The starting design is a 65-residue helical minibinder against bacterial endonuclease V.

Target sequence: MKLQSLHPWYVSVEEAKALQTSLAPMVSHTNEITGNVGHIAGVDISPPNDEGTVRAAVVVLSYPGLQPEEVRLAEGKPGLPYIPGFLSFREVPVLIDALESLELTPDVIIADGQGLAHPRRFGIACHLGLITDVPAIGCAKSILRGRYDRLDSGAGSRAEMVDRGEVVGLALRTRTDVSPVYVSIGHKVDLDSAAEWVLACCKGRRLPETTRLAHQAAAGRLPSGRLSADEAGRKSKDSDDQARESIATQQGKFL

Starting binder: DKVEDMLDALEELQVYYFNIIFKSKDLKIKKAAAEAFYKKSKGYTNYISEEELEMYYKDLLSFVK

Modelled complex:
Amino acid sequence: MKLQSLHPWYVSVEEAKALQTSLAPMVSHTNEITGNVGHIAGVDISPPNDEGTVRAAVVVLSYPGLQPEEVRLAEGKPGLPYIPGFLSFREVPVLIDALESLELTPDVIIADGQGLAHPRRFGIACHLGLITDVPAIGCAKSILRGRYDRLDSGAGSRAEMVDRGEVVGLALRTRTDVSPVYVSIGHKVDLDSAAEWVLACCKGRRLPETTRLAHQAAAGRLPSGRLSADEAGRKSKDSDDQARESIATQQGKFL
Amino acid sequence: DKVEDMLDALEELQVYYFNIIFKSKDLKIKKAAAEAFYKKSKGYTNYISEEELEMYYKDLLSFVK
């Protein structure tokens, strides 16, 4: 797909911070998801190998079927260490080649990370939304900014996350009695619509299929390219078992 | 709120020491900066787990070259 060229990626942290501040007002907080949604994308990056190389993955799922239809991979070395408020400057430069190689154009992106729930209101979901011009949603496993008081235990329950007097996201119970996910606007969506899309992408698990399958792809556990129905079904089933086990093991790594 | 202020301060600490590592050409200065970050980051264990702080430290060390 074609990406917007908004700024250079390999910049100082001071320049990255200034870019986040200047780009944040360009984010649309209004639901612009229209028509029939047929394709929803997830993105993820592997941990670095011994040489510091990461694998970026983009997975395009059918909707409402939630089957992988396209997987694109890229490799690169991050130019920044992991600093939670600068995740997009670490990860997006590696994702660019995978996004550009997509044959299917997604209607919605769900990123494993923050949107507005960010120190400068410009997390990775906001960044992806601007460069793709696609409605984008942040669905994170842990909080970066914002707090909520009480969240009911039932699936579908939600609570506003507030940072410094501003609503920045929703804590969302995607599965009864399981830890919530943390939803925030990325681009061209409102908070209620973002929560409904995350729920619509869940198959009885905490994390949406976009996040689960992108993680599997980044780990090298899905075939790449345009996928047949047989490849999507077989790999998805096997990877579900591994992804559930892997997520539980790695929870402390990202908290 | 105090939690948000401490998380903002931790980000500033990561940025400060990464900038020293990024801008320096002296490996001894880069290594000292990474070690100084690790020492000071221990003041944040009430807000971030020790495992996460160790991860931040290891990742910062990967730029000491």

Every structure and binding outcome here is a computer prediction, and none has been measured.

The binder sits on the target through helices 1 and 3. Early in helix 1, its acidic D5, D8 and E11 form salt bridges with a group of target arginines, R164, R145 and R120. Further along, binder V15 and F18 rest against target V13. Both helices meet the target loop from G79 to F86, where binder Q14 and D59 hydrogen-bond to the backbone of Y82.

Each variant is made from the best design so far, the incumbent, and compared with it.

## Variant 1: Q14V/F63E

Binder Q14 hydrogen-bonds to the target's Y82 backbone and touches I83, while binder F63 covers target G79, L80 and P81. What follows from Q14V/F63E?

Result: The variant is predicted to bind worse, and the starting design stays. V14 only grazes target I83 and P84, E63 keeps just P81, and the binder shifts position. Losing either the hydrogen bond or the aromatic cover could be responsible.

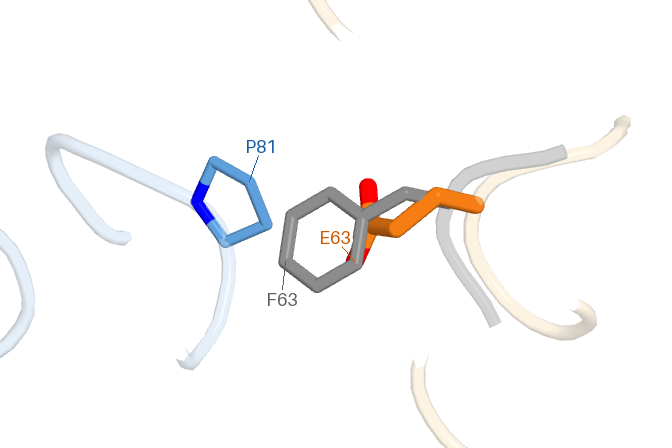
F63E beside target P81, with the old binder overlaid on the new pose, the old side chain in gray, the new in orange and target residues in blue. Dashes in these pictures mark polar contacts in a single prediction; the description keeps to bonds found in a majority of the models.

## Variant 2: V15M

In helix 1, V15 rests on target V13. How does the longer side chain of V15M fare?

Result: The change is predicted to weaken binding and is dropped. M15 keeps target V13 and also reaches F86, so the contacts do not explain the loss. A flexible methionine may cost more to hold in place than a compact, branched residue.

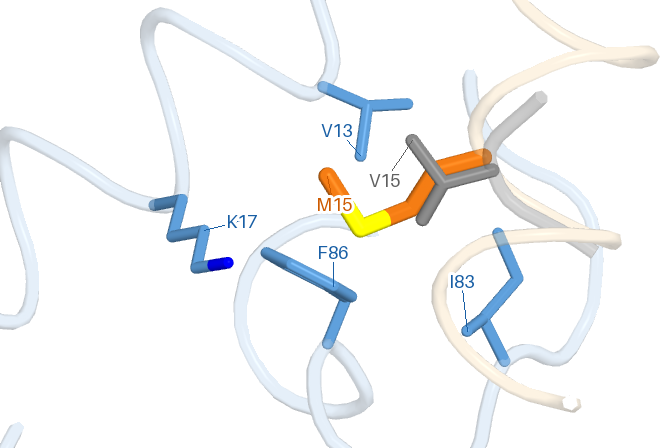
V15M with target V13, K17, I83 and F86.

## Variant 3: E4S

Near the start of helix 1, E4 lies close to target D163, another acid. What does E4S do?

Result: This variant is predicted to bind far better and becomes the incumbent. S4 hydrogen-bonds to target D163 and touches R164, and binder D1 now bonds to that arginine's backbone, though it also nears D163. Replacing charge repulsion with a hydrogen bond probably accounts for the gain.

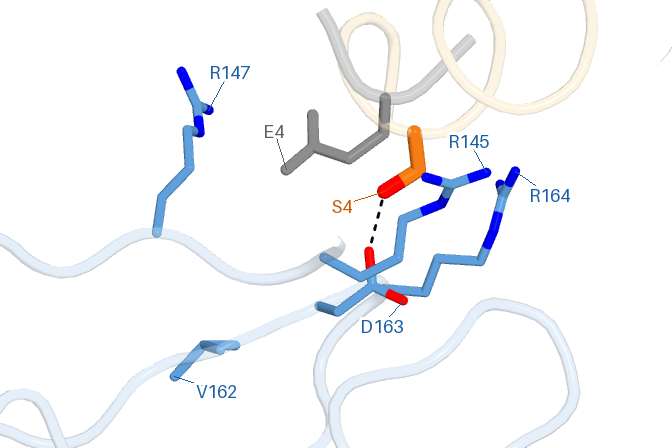
E4S with target D163, R164 and their neighbours.

## Variant 4: D5L/L7M

In helix 1, D5 forms a salt bridge with target R164, and L7 meets target R145 through packing and a backbone hydrogen bond. How does D5L/L7M compare?

Result: It is a poorer predicted binder and is set aside. L5 has no lasting target contact, M7 only brushes R145, and binder D1 and S4 lose contacts with R164. A looser hold on these arginines is the likely cause, though the changes cannot be judged separately.

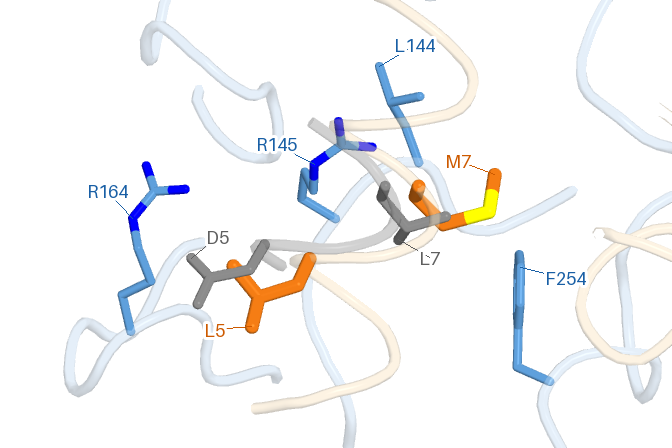
D5L/L7M with target L144, R145, R164 and F254.

## Variant 5: Q14M

Binder Q14 bonds to the target's Y82 backbone and lies against I83. What happens with Q14M, similar in size but nonpolar?

Result: Predicted binding is far worse, so Q14 stays. M14 contacts target I83 and P84 but makes no hydrogen bond, and binder M55 leaves target Y82. The target backbone appears to need a polar partner here, which extra packing does not replace.

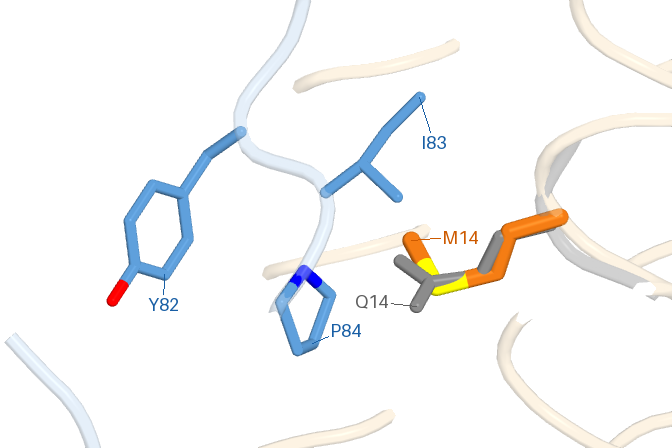
Q14M with target Y82, I83 and P84.

## Variant 6: V3I/V15I

The helix 1 valines V3 and V15 touch target R147 and V13, respectively. What is the effect of enlarging both with V3I/V15I?

Result: Predicted binding is essentially unchanged, and the incumbent stands. Both old contacts persist, while I3 adds target L255 and I15 adds F86. There seems to be room for slightly larger branched residues, with no net benefit from the pair.

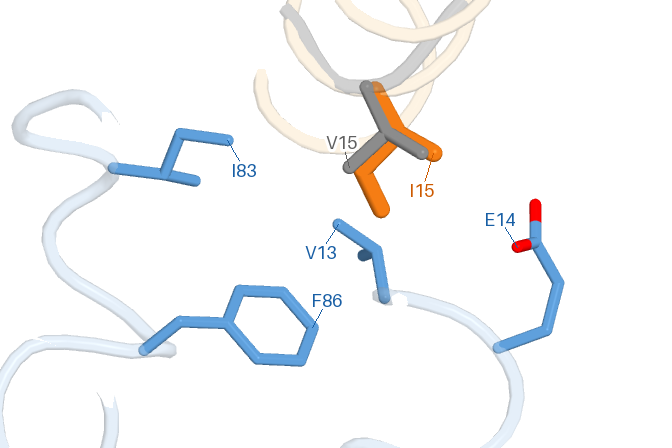
V15I with target V13, E14, I83 and F86.

## Variant 7: F63Y

Late in helix 3, F63 lies across target G79, L80 and P81. Does the hydroxyl added by F63Y matter?

Result: The variant is predicted to bind about as well, and F63 is retained. Y63 keeps only target P81. Elsewhere, binder F18 loses target L80 and binder S4 gains a hydrogen bond to target R164. An aromatic ring against the proline may supply most of this position's value.

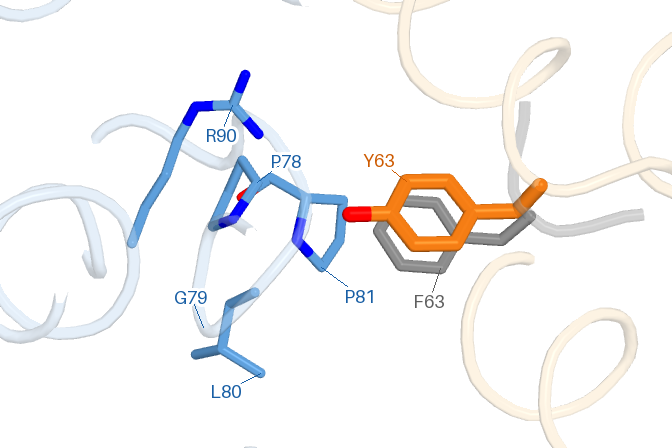
F63Y with target P78 to P81 and R90.

## Variant 8: S62R

S62, in helix 3, has no consistent contact with the target. How does S62R affect the design?

Result: The change is predicted to strengthen binding and joins E4S in the incumbent. R62 reaches target P48, and binder L60 settles against target P81. The long side chain probably helps by widening the packed surface, since no salt bridge appears.

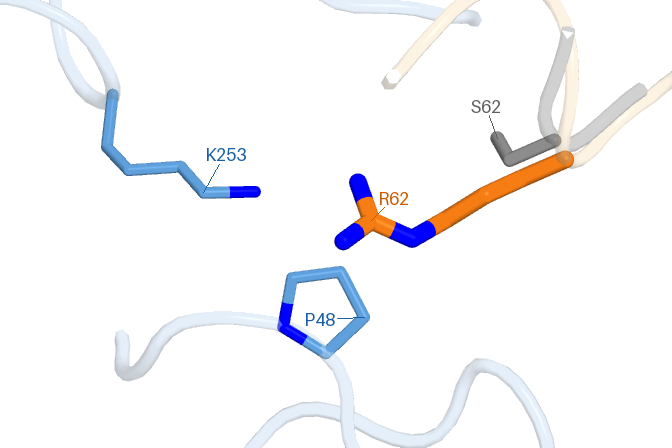
S62R with target P48 and K253.

## Variant 9: F63Q

Binder F63 still covers target G79, L80 and P81. What comes of trading its ring for an amide in F63Q?

Result: The variant is predicted to bind worse and is not kept. Q63 touches only P81, and binder L60 loses that proline. Tyrosine also touched only P81 yet was tolerated, which suggests that the broad aromatic face is what counts.

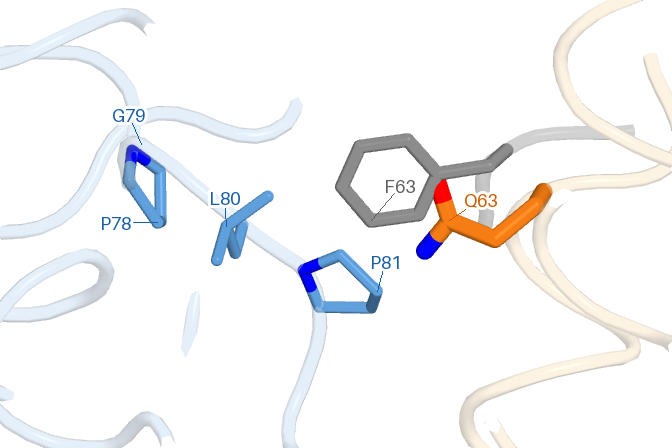
F63Q with target P78, G79, L80 and P81.

## Variant 10: F18Y

From helix 1, F18 spans target V13, L80 and P81. How does F18Y compare?

Result: Predicted binding holds level, and the incumbent keeps F18. Y18 meets the same target residues, so the shared ring probably does the work while the hydroxyl adds little.

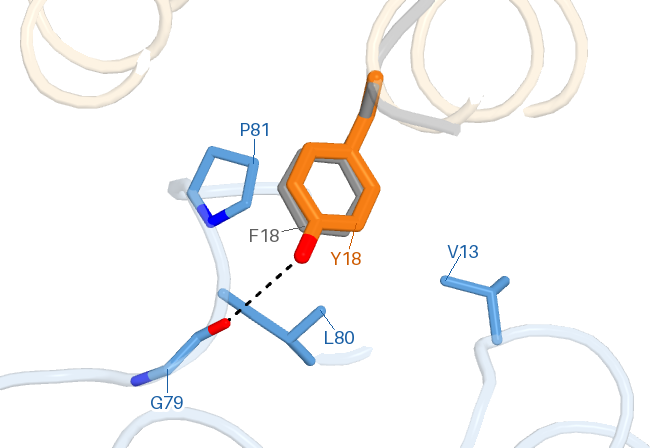
F18Y with target V13, G79, L80 and P81.

## Variant 11: L60S/R62E

In helix 3, L60 contacts target P81 and R62 contacts target P48. What does L60S/R62E do?

Result: This is a far poorer predicted binder, and both changes are discarded. S60 scarcely reaches P81, and E62 merely skims target G52. Helix 1 gains some contacts, but its F18 loses target V13 and L80, and its N19 loses a hydrogen bond to target E14. Reduced packing on the prolines may unsettle the wider interface, although neither change can be blamed alone.

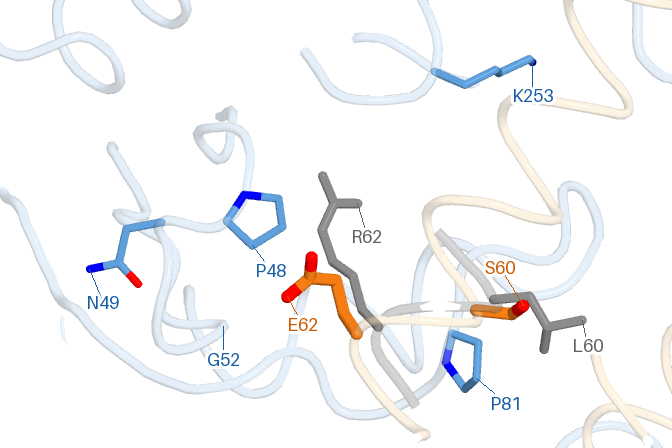
L60S/R62E with target P48, N49, G52, P81 and K253.

## Variant 12: L60Q/R62Y

Binder L60 and R62 again start against target P81 and P48. How do they compare with the amide and ring of L60Q/R62Y?

Result: The pair is predicted to weaken binding, leaving the incumbent in place. Q60 still touches P81, and Y62 lies on target P48 and G52, so the contacts offer no clear explanation. Glutamine may be a poorer partner for proline than leucine, or tyrosine may fit less well than arginine.

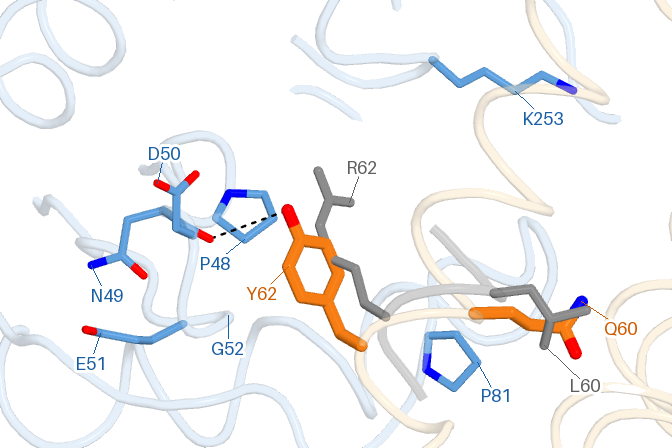
L60Q/R62Y with target P48 to G52, P81 and K253.

## Variant 13: D26S

D26 sits in a binder loop without a stable target contact. Does D26S alter the prediction?

Result: There is no appreciable change in predicted binding, and D26 stays. S26 does not engage the target either, presumably because the position is too far from the interface.

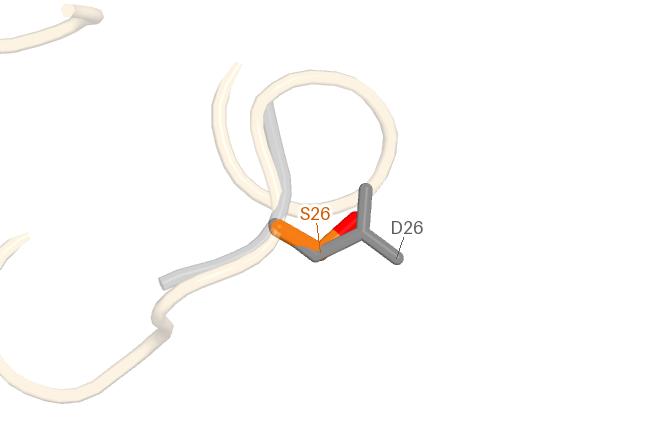
D26S, with no target residue near enough to draw.

## Variant 14: I48V/D59S

Binder I48 lies in a loop off the interface. D59, in helix 3, touches target P81 and Y82, bonds to the Y82 backbone and forms a salt bridge with R90. What follows from I48V/D59S?

Result: The variant is a better predicted binder, and both changes enter the incumbent. S59 gives up the salt bridge and P81 but hydrogen-bonds to the backbones of both Y82 and target F254. Binder M55 gains target Q251 and L255, and binder K58 also reaches L255, while binder L60 leaves P81. V48 stays off the interface. The small serine plausibly lets the target's C-terminal tail lie closer, though D59S is not tested alone.

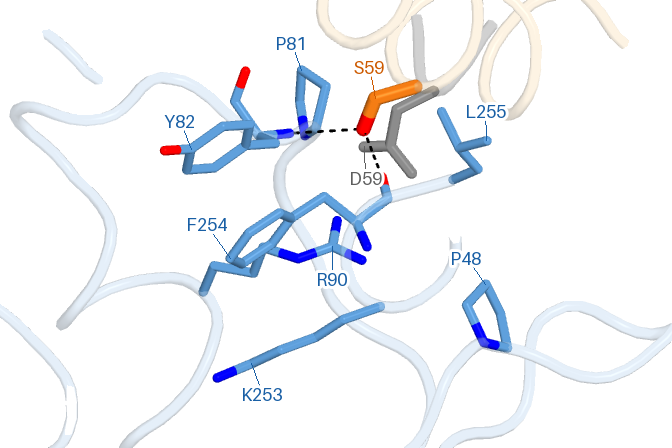
D59S with target P81, Y82, R90, F254, L255 and their neighbours.

## Variant 15: M55K/F63Q

In helix 3, M55 now nestles among target Y82, Q251, F254 and L255, while F63 covers target G79 to P81. How does M55K/F63Q fare?

Result: It is predicted to bind worse, so the incumbent remains. K55 retains only Y82 and Q63 only P81. The binder shifts, and its Q14 loses the hydrogen bond to Y82. Lysine may suit the largely nonpolar site poorly, but F63Q was unfavourable alone and could explain the decline.

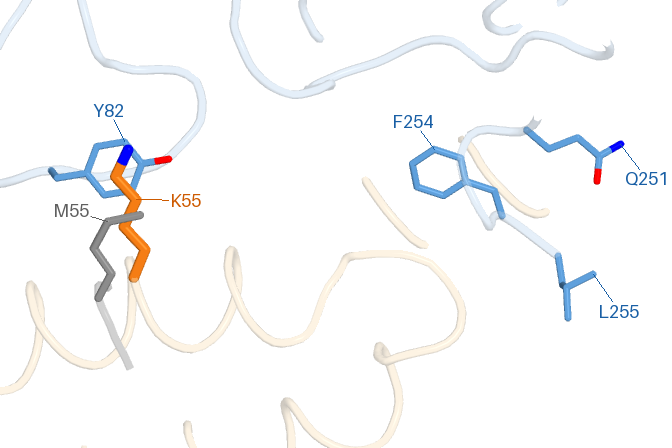
M55K with target Y82, Q251, F254 and L255.

## Variant 16: S59W

Binder S59 touches target Y82 and bonds to the backbones of Y82 and F254. What happens when S59W puts a large ring here?

Result: The change is predicted to weaken binding greatly and is rejected. W59 lies against target P81 and Y82 but makes neither hydrogen bond, and binder Q14 also loses its hold on target Y82 and I83. The bulk probably disrupts the close fit that these backbone bonds need.

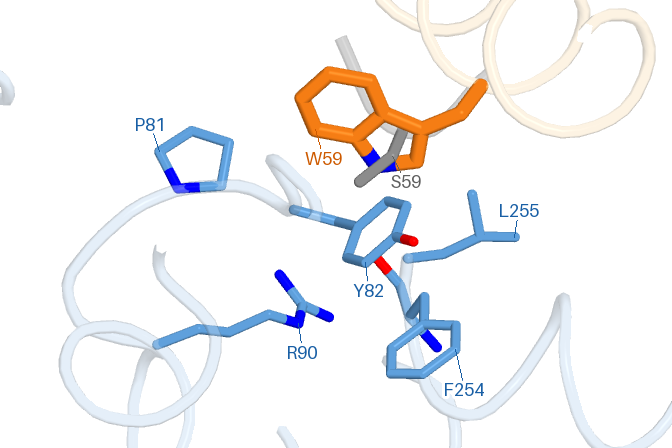
S59W with target P81, Y82, R90, F254 and L255.

## Variant 17: R62E

Binder R62 now rests on target P48 and L255 and bonds to the backbones of N49 and L255. What does the charge reversal R62E do by itself?

Result: The variant is a comparable predicted binder, and R62 is retained. E62 keeps P48 and forms a salt bridge with target R90. Binder L60 regains target P81, while binder M55 loses the target's tail, so gains and losses may cancel. This casts suspicion on L60S in variant 11, although position 59 was then an acid that may have disfavoured a nearby glutamate.

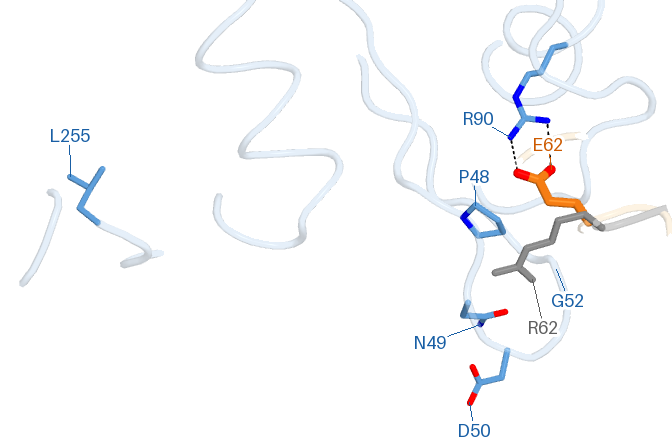
R62E with target P48, N49, D50, G52, R90 and L255.

## The final design and what the target wants

The best design carries E4S/I48V/D59S/S62R and is predicted to bind far better than the start, with a confidently modelled interface.

Final binder: DKVSDMLDALEELQVYYFNIIFKSKDLKIKKAAAEAFYKKSKGYTNYVSEEELEMYYKSLLRFVK

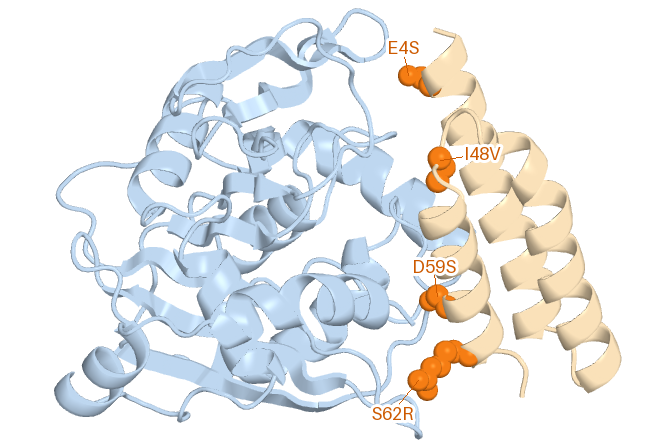
The whole final complex, with the target in pale blue, the binder in pale orange and the side chains that differ from the start as orange spheres.

On helix 1, the predictions favor a small, neutral hydrogen-bonding residue at position 4 beside target D163, with acids at 5, 8 and 11 facing the target's arginines, although 8 and 11 are never varied. They favor glutamine at 14 for the target's Y82 backbone, a compact branched residue at 15 and an aromatic ring at 18.

On helix 3, the favored arrangement has methionine at 55 between target Y82 and the tail, serine at 59 bonding to the target backbone, and an aromatic ring at 63 over target P81. Position 62 suits a long side chain that reaches target P48, with either charge tolerated in the final design. Leucine is the safer choice at 60, though its replacements appear only in paired changes.

The predictions argue against an acid at binder position 4, a nonpolar residue at 14, methionine at 15, a bulky ring at 59 and loss of the ring at 63. Above all, they disfavor trading hydrogen bonds to the target's Y82 backbone for extra nonpolar contact.